An arginine on a loop stands out in an otherwise mostly helical site on the phage gp6-like head-tail connector protein, the target of this antibody Fv. All structures and outcomes here are computed predictions, not measurements.

Target sequence: MNLVTLEQAKEHLRVDGNDEDDLIQLKLDAAHEQAVQYLNRSVYDTQAEVDAAVDEDRPMVVNASVKTAILLTLGHLYANRETADIPDGARALLTPWRIHWGV

Starting design: VH: QVQLVQSGAEVKKPGASVKVSCKAFGYTFTDYWMHWVRQAPGQGLEWVGWINPDSGETNYAQKFQGRVTMTRDTSISTAYMELSRLRSDDTAVYYCARFDLFDLKADIWGQGTMVTVSS VL: DIQMTQSPSSVSASVGDRVTIACRASESDVNIINWYQQRPGKAPQLLIYANILLQSGVPSRFSGSGSGTDFTLTINSLQPEDFATYYCQQQALFSATFGGGTKLEIK

The predicted pose of the binder on its target:
């Protein structure tokens, strides 16, 4: 499942051609995983998928803030080739949608 | 204090070249990219390109490809933009801007350098 | 190539008014938008980045909204220092495109 598509990722990166598709997809998957880990909840493309996730705690449908955070993180991974931490702007975009366990 | 200080105004003839400098203060020069943006009198902002001061890698808007060269000297925390084969429509204020690659934002701008191209 | 259409090109308003400025991206359905303020004779200053995030030091009366192709800058309770020109900018990883600007004038 790709909440941001490979084609959208390539458009943001301004990459033509297909030579880097496997590398970009790997970094996109990492950016997605980092966003989901920060959110502490599952994120799906559609409401039908959320509805089918009956045993999960507050799954959500992807929104523009989550997609933007994934793009920021992807750009960071692509340009710098390292780091596990998401950018500060990506964290700020995700924070309103983050689930915290109680006190 | 974080700031960017640019070189002074230039008056050039058509066909000449100009080199604008941008000195960084108060931060690690190689940790941020440097964007260049210009603004013709009474007009909007136009992106020219960027340089990564750490690697020296550059990328230019297609409009400027072949006429612009961006360089840097990391020993003095200074970026440069050189524009060649000047035309009258290159008359503009040229800005450098520190670019945060993590958040994709130009958060600190130089004061601008007026370049006037006239015969 | 991305084109950014900004509207209106100018707007007149009074201190205390609420003002909205629109920005539309073409050629892409995935856009990251920054907003800049430029006072006469001054360099641009970042207001909003990543569509909605307020830059440090920017008053909370400024806000960004929108997604996809349509974006808005809102200024609540306009102040005298807010009379300036405002630019949206589409930001890709390695390139940027500015809108044409909106001049905000005192009525």
């Amino acid at each position: 499942m790709n909440l941001v598509t490979l084609e959208q990722a390539k458009e943001h990166l301004r990459v033509d051609g297909n030579d880097e598709d496997d590398l970009i997809q790997l970094k996109l998957d990492a950016a997605h995983e980092q966003a989901v880990q920060y959110l502490n909840r599952s994120v799906y493309d559609t409401q039908a998928e959320v509805d089918a996730a009956v045993d999960e705690d507050r799954p959500m449908v992807v929104n523009a803030s989550v997609k933007t955070a994934i793009l920021l993180t992807l750009g960071h991974l692509y340009a710098n080739r390292e780091t596990a931490d998401i950018p500060d702007g990506a964290r700020a975009l995700l924070t309103p949608w983050r689930i915290h366990w109680g006190v | 204090q974080v700031q960017l200080v640019q070189s002074g105004a230039e008056v050039k003839k058509p066909g000449a070249s100009v080199k604008v400098s941008c000195k960084a203060f108060g931060y690690t020069f190689t940790d941020y990219w440097m964007h260049w943006v210009r603004q013709a009198p009474g007009q909007g902002l136009e992106w020219v390109g960027w340089i990564n001061p750490d690697s020296g890698e550059t990328n230019y808007a297609q409009k400027f490809q072949g006429r612009v060269t961006m360089t840097r000297d990391t020993s003095i925390s200074t970026a440069y933009m050189e524009l060649s084969r000047l035309r009258s429509d290159d008359t503009a204020v040229y800005y450098c801007a520190r670019f945060d690659l993590f958040d994709l934002k130009a958060d600190i701008w130089g004061q601008g350098t007026m370049v006037t191209v006239s015969s | 190539d991305i084109q950014m259409t900004q509207s209106p090109s100018s707007v007149s308003a009074s201190v205390g008014d609420r003002v909205t400025i629109a920005c539309r991206a073409s050629e892409s359905d995935v856009n990251i938008i920054n907003w800049y303020q430029q006072r006469p004779g001054k360099a641009p200053q970042l207001l909003i980045y990543a569509n909605i995030l307020l830059q440090s030091g920017v008053p909370s009366r400024f806000s960004g909204s929108g997604s996809g192709t349509d974006f808005t800058l809102t200024i609540n309770s306009l102040q005298p220092e807010d009379f300036a020109t405002y630019y949206c900018q589409q930001q890709a990883l390695f390139s940027a495109t500015f809108g044409g600007g909106t001049k905000l004038e005192i009525k």

Numbering is sequential along each chain. Each candidate is built on and compared with the reference, the best design so far.

## Candidate 1

Problem: Light-chain Glu27 grazes target Glu11, and light-chain Asn51 hydrogen-bonds to target Thr68. What does Glu27Asp + Asn51Arg do?

Solution: The candidate is predicted to bind far worse, and no reliable pose emerges. Arginine may be too long to replace the Thr68 bond, though neither mutation is tested alone.

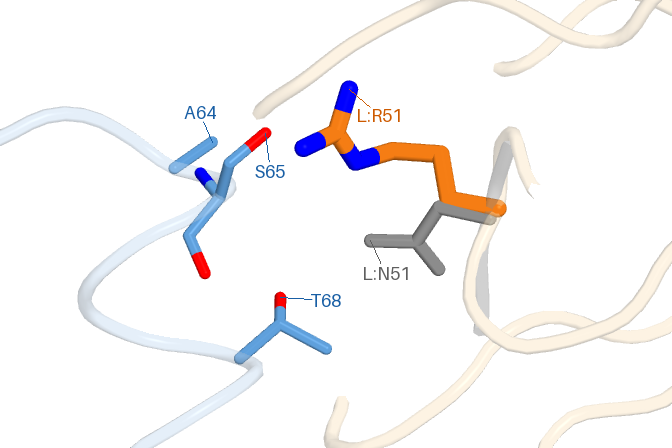
Light-chain Asn51Arg is overlaid on the reference pose near target Ala64, Ser65 and Thr68, with the old side chain gray, the new one orange and target residues blue. Each close-up shows one of several predicted models, with close polar atoms joined by dashes; the discussion ignores those that don't recur across predictions.

## Candidate 2

Problem: Light-chain Leu53 rests against target Gly89, Ala92 and Leu93. How does Leu53Tyr fare?

Solution: A much weaker binder is expected, and it cannot be placed with confidence. The helix surface probably lies too close to admit a rigid aromatic ring.

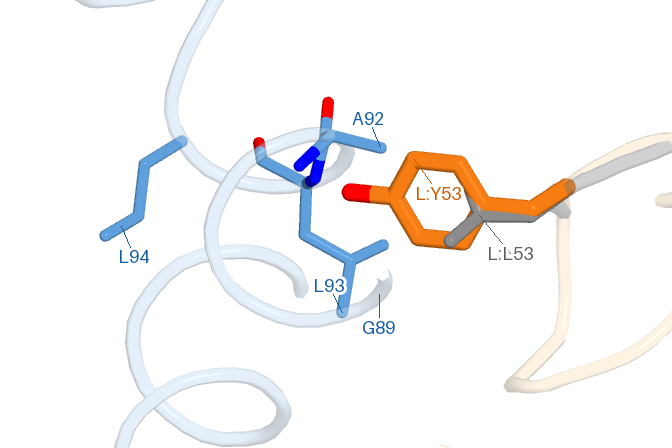
Light-chain Leu53Tyr is overlaid on the reference pose beside target Gly89, Ala92 and Leu93.

## Candidate 3

Problem: Light-chain Glu27 only brushes target Glu11. What follows from Glu27Ser?

Solution: Predicted binding is about the same. Serine makes equally little contact, suggesting that this position is too peripheral for its charge to matter.

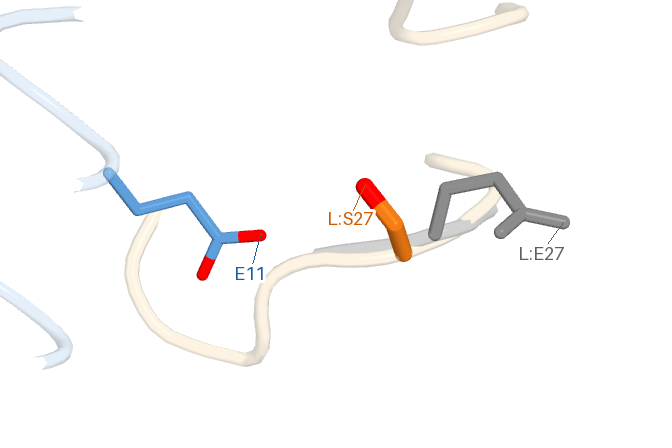
Light-chain Glu27Ser is shown with target Glu11.

## Candidate 4

Problem: Heavy-chain Phe102, in CDR-H3, lies against target His76 and Pro87. What does Phe102Glu do?

Solution: This candidate is predicted to bind better and becomes the reference. Glutamate keeps the His76 contact. A flexible polar side chain may suit this partly polar patch better than a hydrophobic ring, though the contacts alone do not explain the gain.

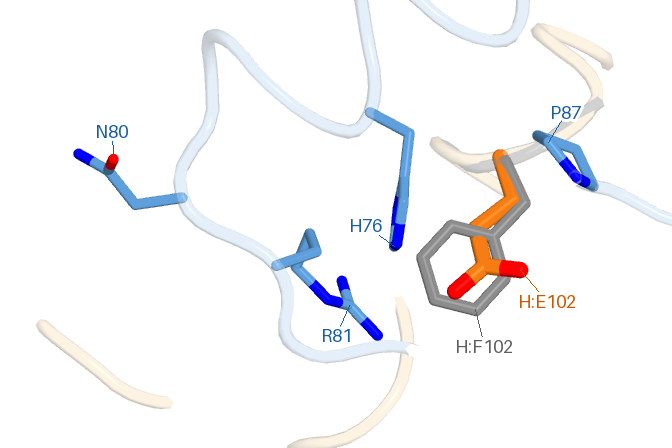
Heavy-chain Phe102Glu appears among target His76, Asn80, Arg81 and Pro87.

## Candidate 5

Problem: Light-chain Val30 touches target Gln8 and Leu71, while light-chain Phe94 meets target Tyr78. How does Val30Leu + Phe94Arg compare?

Solution: The pair is expected to make a stronger binder, and both mutations are carried forward. Leucine keeps valine's contacts and adds target Val4 and Lys67, while arginine only skims target Leu13 and Tyr78. Fuller packing by leucine is plausible, but the two effects cannot be separated.

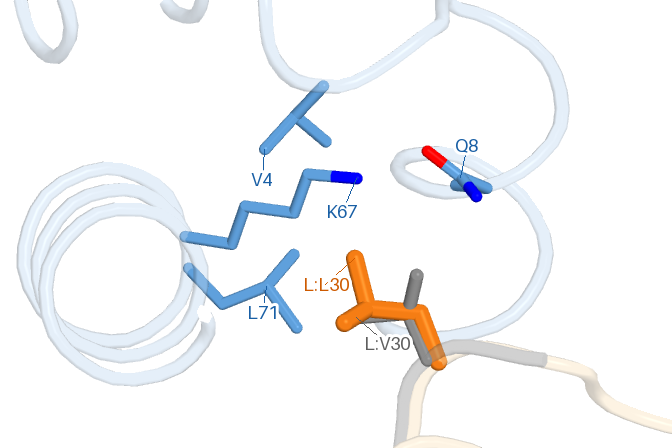
Light-chain Val30Leu is shown with target Val4, Gln8, Lys67 and Leu71.

## Candidate 6

Problem: Light-chain Leu30 contacts target Val4, Gln8, Lys67 and Leu71, and light-chain Ile52 contacts target Leu93. What about Leu30Phe + Ile52Val?

Solution: By the model, this candidate is far less likely to bind. Phenylalanine trades Val4 and Gln8 for target Thr68, and the shorter valine scarcely reaches target Leu93. Either disturbance of the packing, or both, could be responsible.

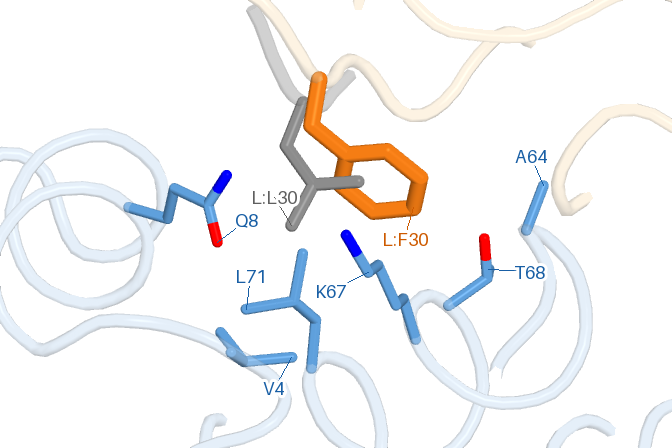
Light-chain Leu30Phe appears with target Val4, Gln8, Lys67, Thr68 and Leu71.

## Candidate 7

Problem: Light-chain Ala92, in CDR-L3, sits against target Arg14. What does Ala92Leu do?

Solution: It is predicted to bind about as well, so the reference stays. Leucine adds contact with target His12, but light-chain Gln90 loses its hydrogen bond to Arg14. The changes may cancel.

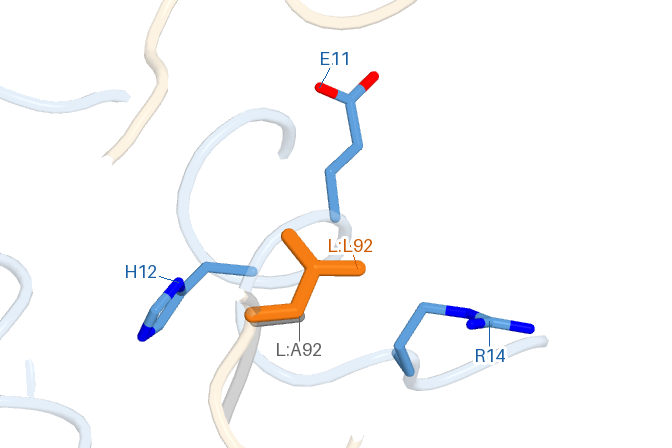
Light-chain Ala92Leu is shown beside target Glu11, His12 and Arg14.

## Candidate 8

Problem: In this prediction of the reference, heavy-chain Glu102 touches target Pro87 and Asp88, hydrogen-bonding to the Asp88 backbone near its negative side chain. How does Glu102Arg fare?

Solution: A binder of similar strength is expected. Arginine lies against target His76 and Pro87. Relief from charge repulsion may offset the lost hydrogen bond.

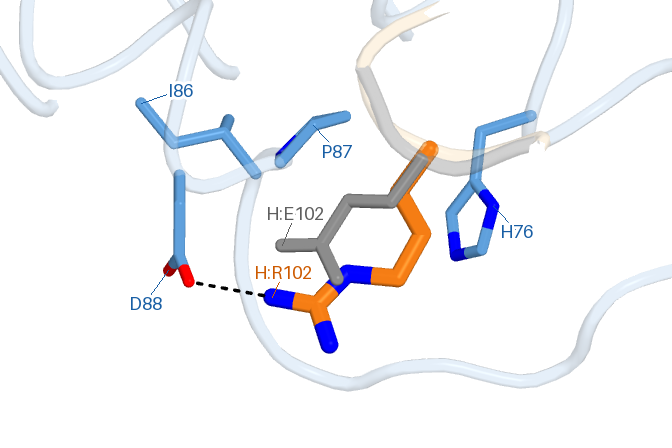
Heavy-chain Glu102Arg appears with target His76, Pro87 and Asp88.

## Candidate 9

Problem: Light-chain Leu93 shares a backbone hydrogen bond with target His12 and nestles among target Leu13, Gly75 and Tyr78. What follows from Leu93Ile?

Solution: The candidate is predicted to bind worse. Isoleucine loses Tyr78 while keeping the other contacts, and heavy-chain Leu101 newly touches target Arg81. Branching nearer the backbone probably gives the wrong shape for this hydrophobic pocket.

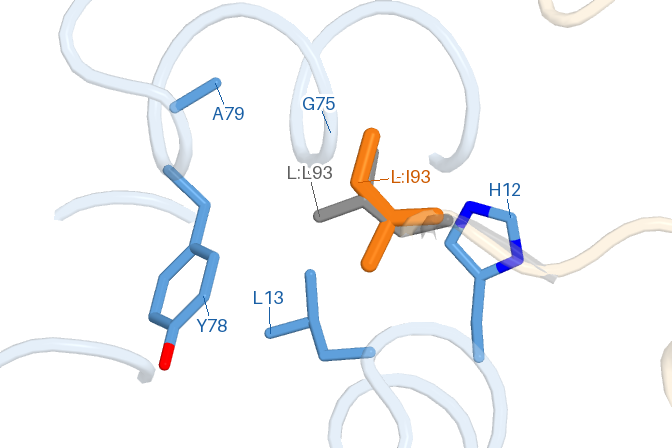
Light-chain Leu93Ile is shown among target His12, Leu13, Gly75 and Tyr78.

## Candidate 10

Problem: Light-chain Ala50, in CDR-L2, lightly touches target Thr68, Leu72 and Leu93. What does Ala50Gln do?

Solution: Binding becomes less likely, by the model. Glutamine presses against target Leu72, Gly89 and Leu93, while light-chain Leu53 loses Gly89. The amide may crowd its neighbour and sit poorly among leucines.

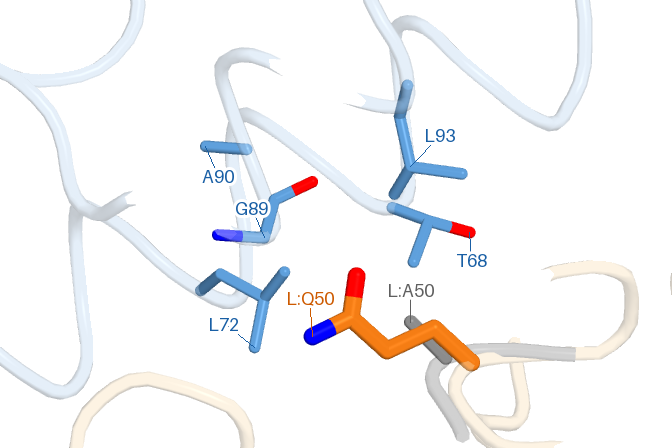
Light-chain Ala50Gln appears with target Thr68, Leu72, Gly89 and Leu93.

## Candidate 11

Problem: Heavy-chain Asp103 hydrogen-bonds to the backbone of target Gly89. How does Asp103Asn compare?

Solution: Expected binding is essentially unchanged. Asparagine makes the same bond, so the negative charge seems dispensable.

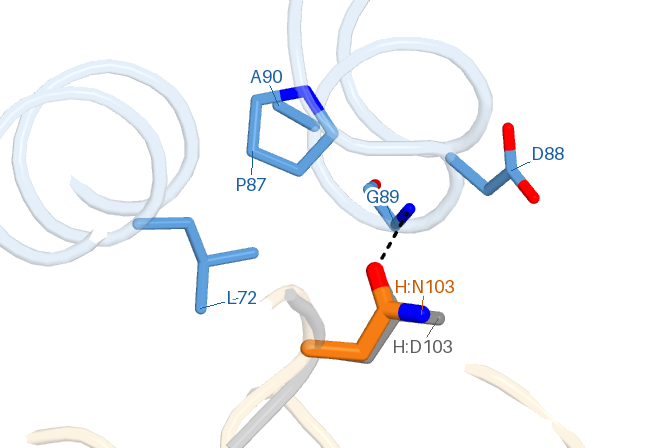
Heavy-chain Asp103Asn is shown near target Asp88, Gly89 and Ala90.

## Candidate 12

Problem: Heavy-chain Leu104 leans on target Leu72. What follows from Leu104His?

Solution: A stronger binder is expected, and it becomes the reference. Histidine keeps Leu72, reaches target Gly75 and hydrogen-bonds to target His12, while light-chain Arg94 settles against target Leu13. The ring probably helps by supplying a polar partner without giving up packing.

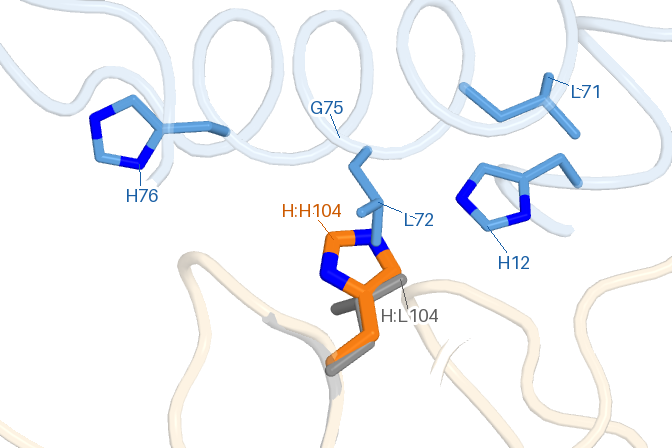
Heavy-chain Leu104His appears with target His12, Leu72 and Gly75.

## Candidate 13

Problem: Light-chain Gln91 makes glancing contact with target His12. What does Gln91Leu do?

Solution: This candidate is predicted to bind worse. Leucine also just grazes His12, but heavy-chain His104 loses target Gly75 and light-chain Arg94 loses target Leu13. Glutamine may help hold the neighbouring loops in position.

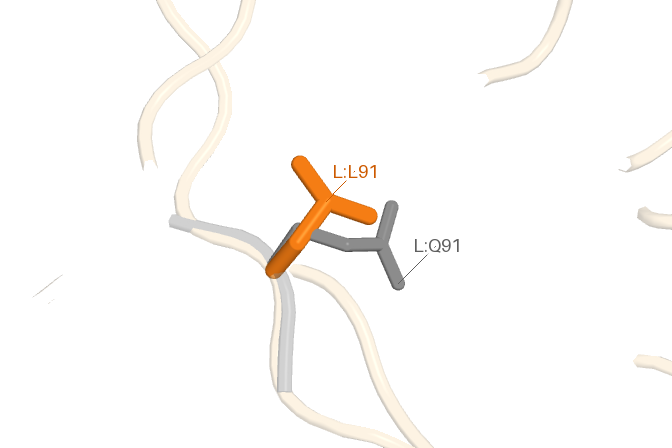
Light-chain Gln91Leu is shown with no target residue close enough to draw.

## Candidate 14

Problem: Light-chain Ala92 rests on target Arg14. How does Ala92Tyr fare?

Solution: By the model, binding is far less likely. Tyrosine finds no stable contact. Hydrogen bonds vanish between heavy-chain His104 and target His12 and between light-chain Asp29 and target Gln8, and light-chain Leu30 loses target Val4. Such scattered losses suggest that the large ring displaces the whole antibody.

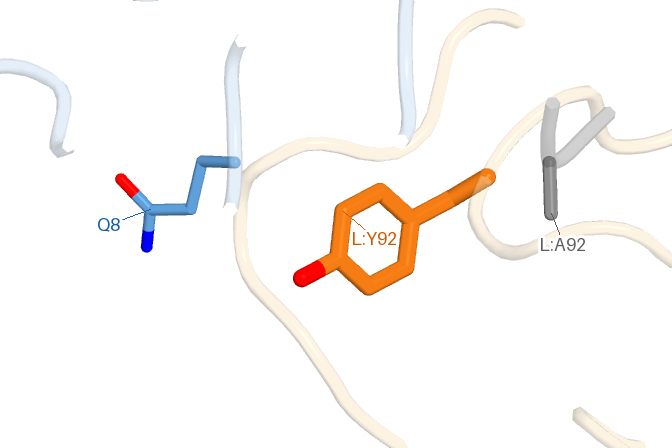
Light-chain Ala92Tyr appears with target Gln8, the reference overlaid on the new pose.

## Candidate 15

Problem: Light-chain Leu30 lies among target Val4, Gln8, Lys67 and Leu71. What about Leu30Met?

Solution: The candidate is predicted to bind about equally well. Methionine reaches the same residues, probably because its flexible hydrophobic chain fills a similar space.

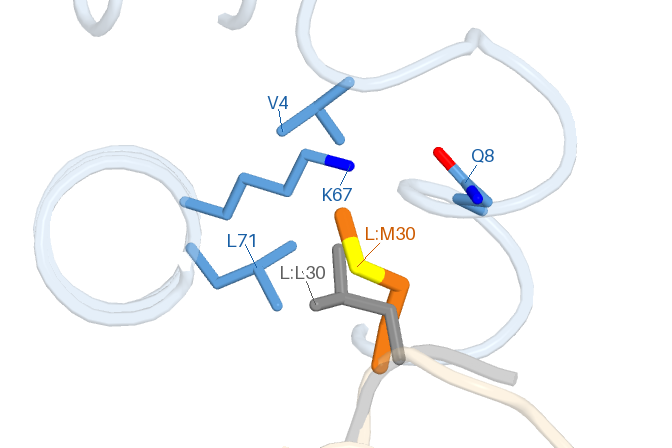
Light-chain Leu30Met is shown with target Val4, Gln8, Lys67 and Leu71.

## Candidate 16

Problem: Light-chain Leu93 contacts target Leu13, Gly75 and Tyr78, with a backbone bond to target His12. What does Leu93Ser do?

Solution: It is expected to be a much weaker binder, with no dependable pose. Small, polar serine presumably leaves the hydrophobic pocket unfilled, a greater disruption than isoleucine's change of shape.

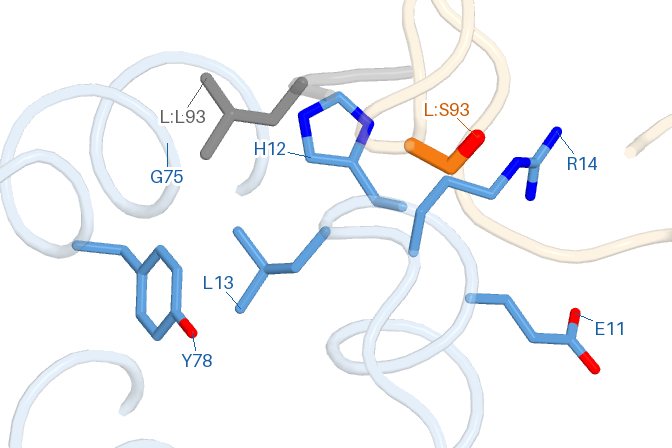
Light-chain Leu93Ser is overlaid on the reference pose among target His12, Leu13, Gly75 and Tyr78.

## Candidate 17

Problem: In the current reference, heavy-chain Glu102 touches target His76 and sits near the like charge of target Asp88. What does Glu102Arg do here?

Solution: Binding is about as likely as before, by the model. Arginine contacts target His76 and Pro87 but forms no salt bridge with Asp88, so the sign of the charge appears unimportant.

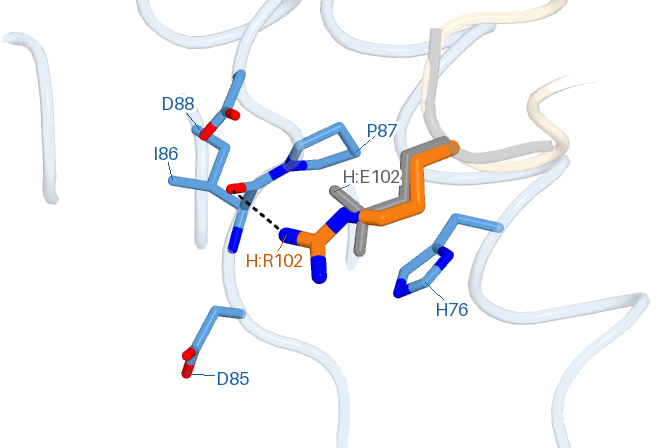
Heavy-chain Glu102Arg is shown beside target His76, Asp85, Pro87 and Asp88.

## Candidate 18

Problem: Light-chain Ala92 touches target Arg14. How does Ala92Ser compare?

Solution: Predicted binding stays level. Serine keeps the Arg14 contact, although light-chain Gln90 loses its bond to that residue. Serine is probably small enough to fit, and that bond may contribute little.

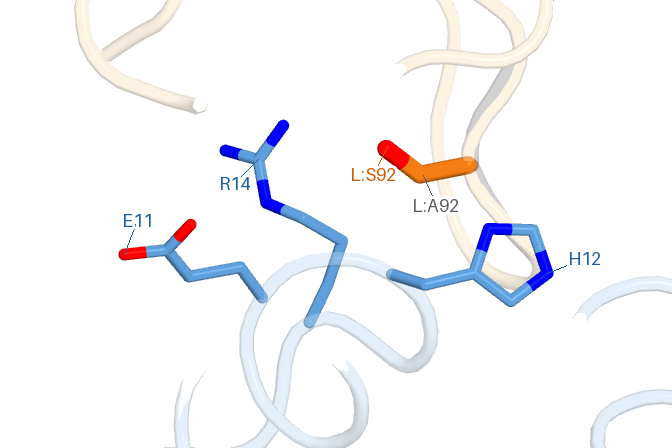
Light-chain Ala92Ser appears with target Glu11, His12 and Arg14.

## The best design

Candidate 12 ranks best, carrying heavy-chain Phe102Glu + Leu104His and light-chain Val30Leu + Phe94Arg. It is predicted to bind far better than the start, with moderate confidence in the modelled interface.

Final design: VH: QVQLVQSGAEVKKPGASVKVSCKAFGYTFTDYWMHWVRQAPGQGLEWVGWINPDSGETNYAQKFQGRVTMTRDTSISTAYMELSRLRSDDTAVYYCARFDLEDHKADIWGQGTMVTVSS VL: DIQMTQSPSSVSASVGDRVTIACRASESDLNIINWYQQRPGKAPQLLIYANILLQSGVPSRFSGSGSGTDFTLTINSLQPEDFATYYCQQQALRSATFGGGTKLEIK

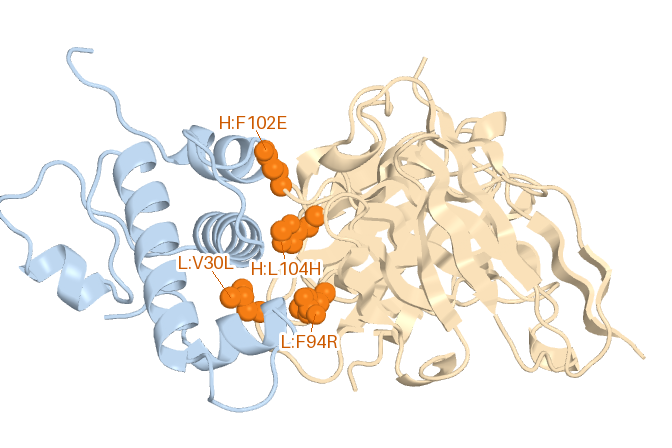
The final complex shows the target in pale blue, the binder in pale orange and side chains that differ from the start as orange spheres.

## What this target wants

The predictions favor well-fitted aliphatic side chains against the target's helices: leucine at light-chain 93 for target Leu13, Gly75 and Tyr78, leucine at light-chain 53, and leucine or methionine at light-chain 30. They also favor histidine at heavy-chain 104, bonding to target His12, and glutamine at light-chain 91, apparently as support.

Charge seems less important near target Asp88. Heavy-chain 102 accepts glutamate or arginine, and heavy-chain 103 accepts aspartate or asparagine.

The predictions disfavor tyrosine at light-chain 53 or 92, although the latter tolerates alanine, serine and leucine. They also disfavor glutamine in place of the small light-chain Ala50, and isoleucine or serine at light-chain 93. Light-chain Asn51Arg, Leu30Phe and Ile52Val warrant caution, but the evidence against each comes only from paired mutations.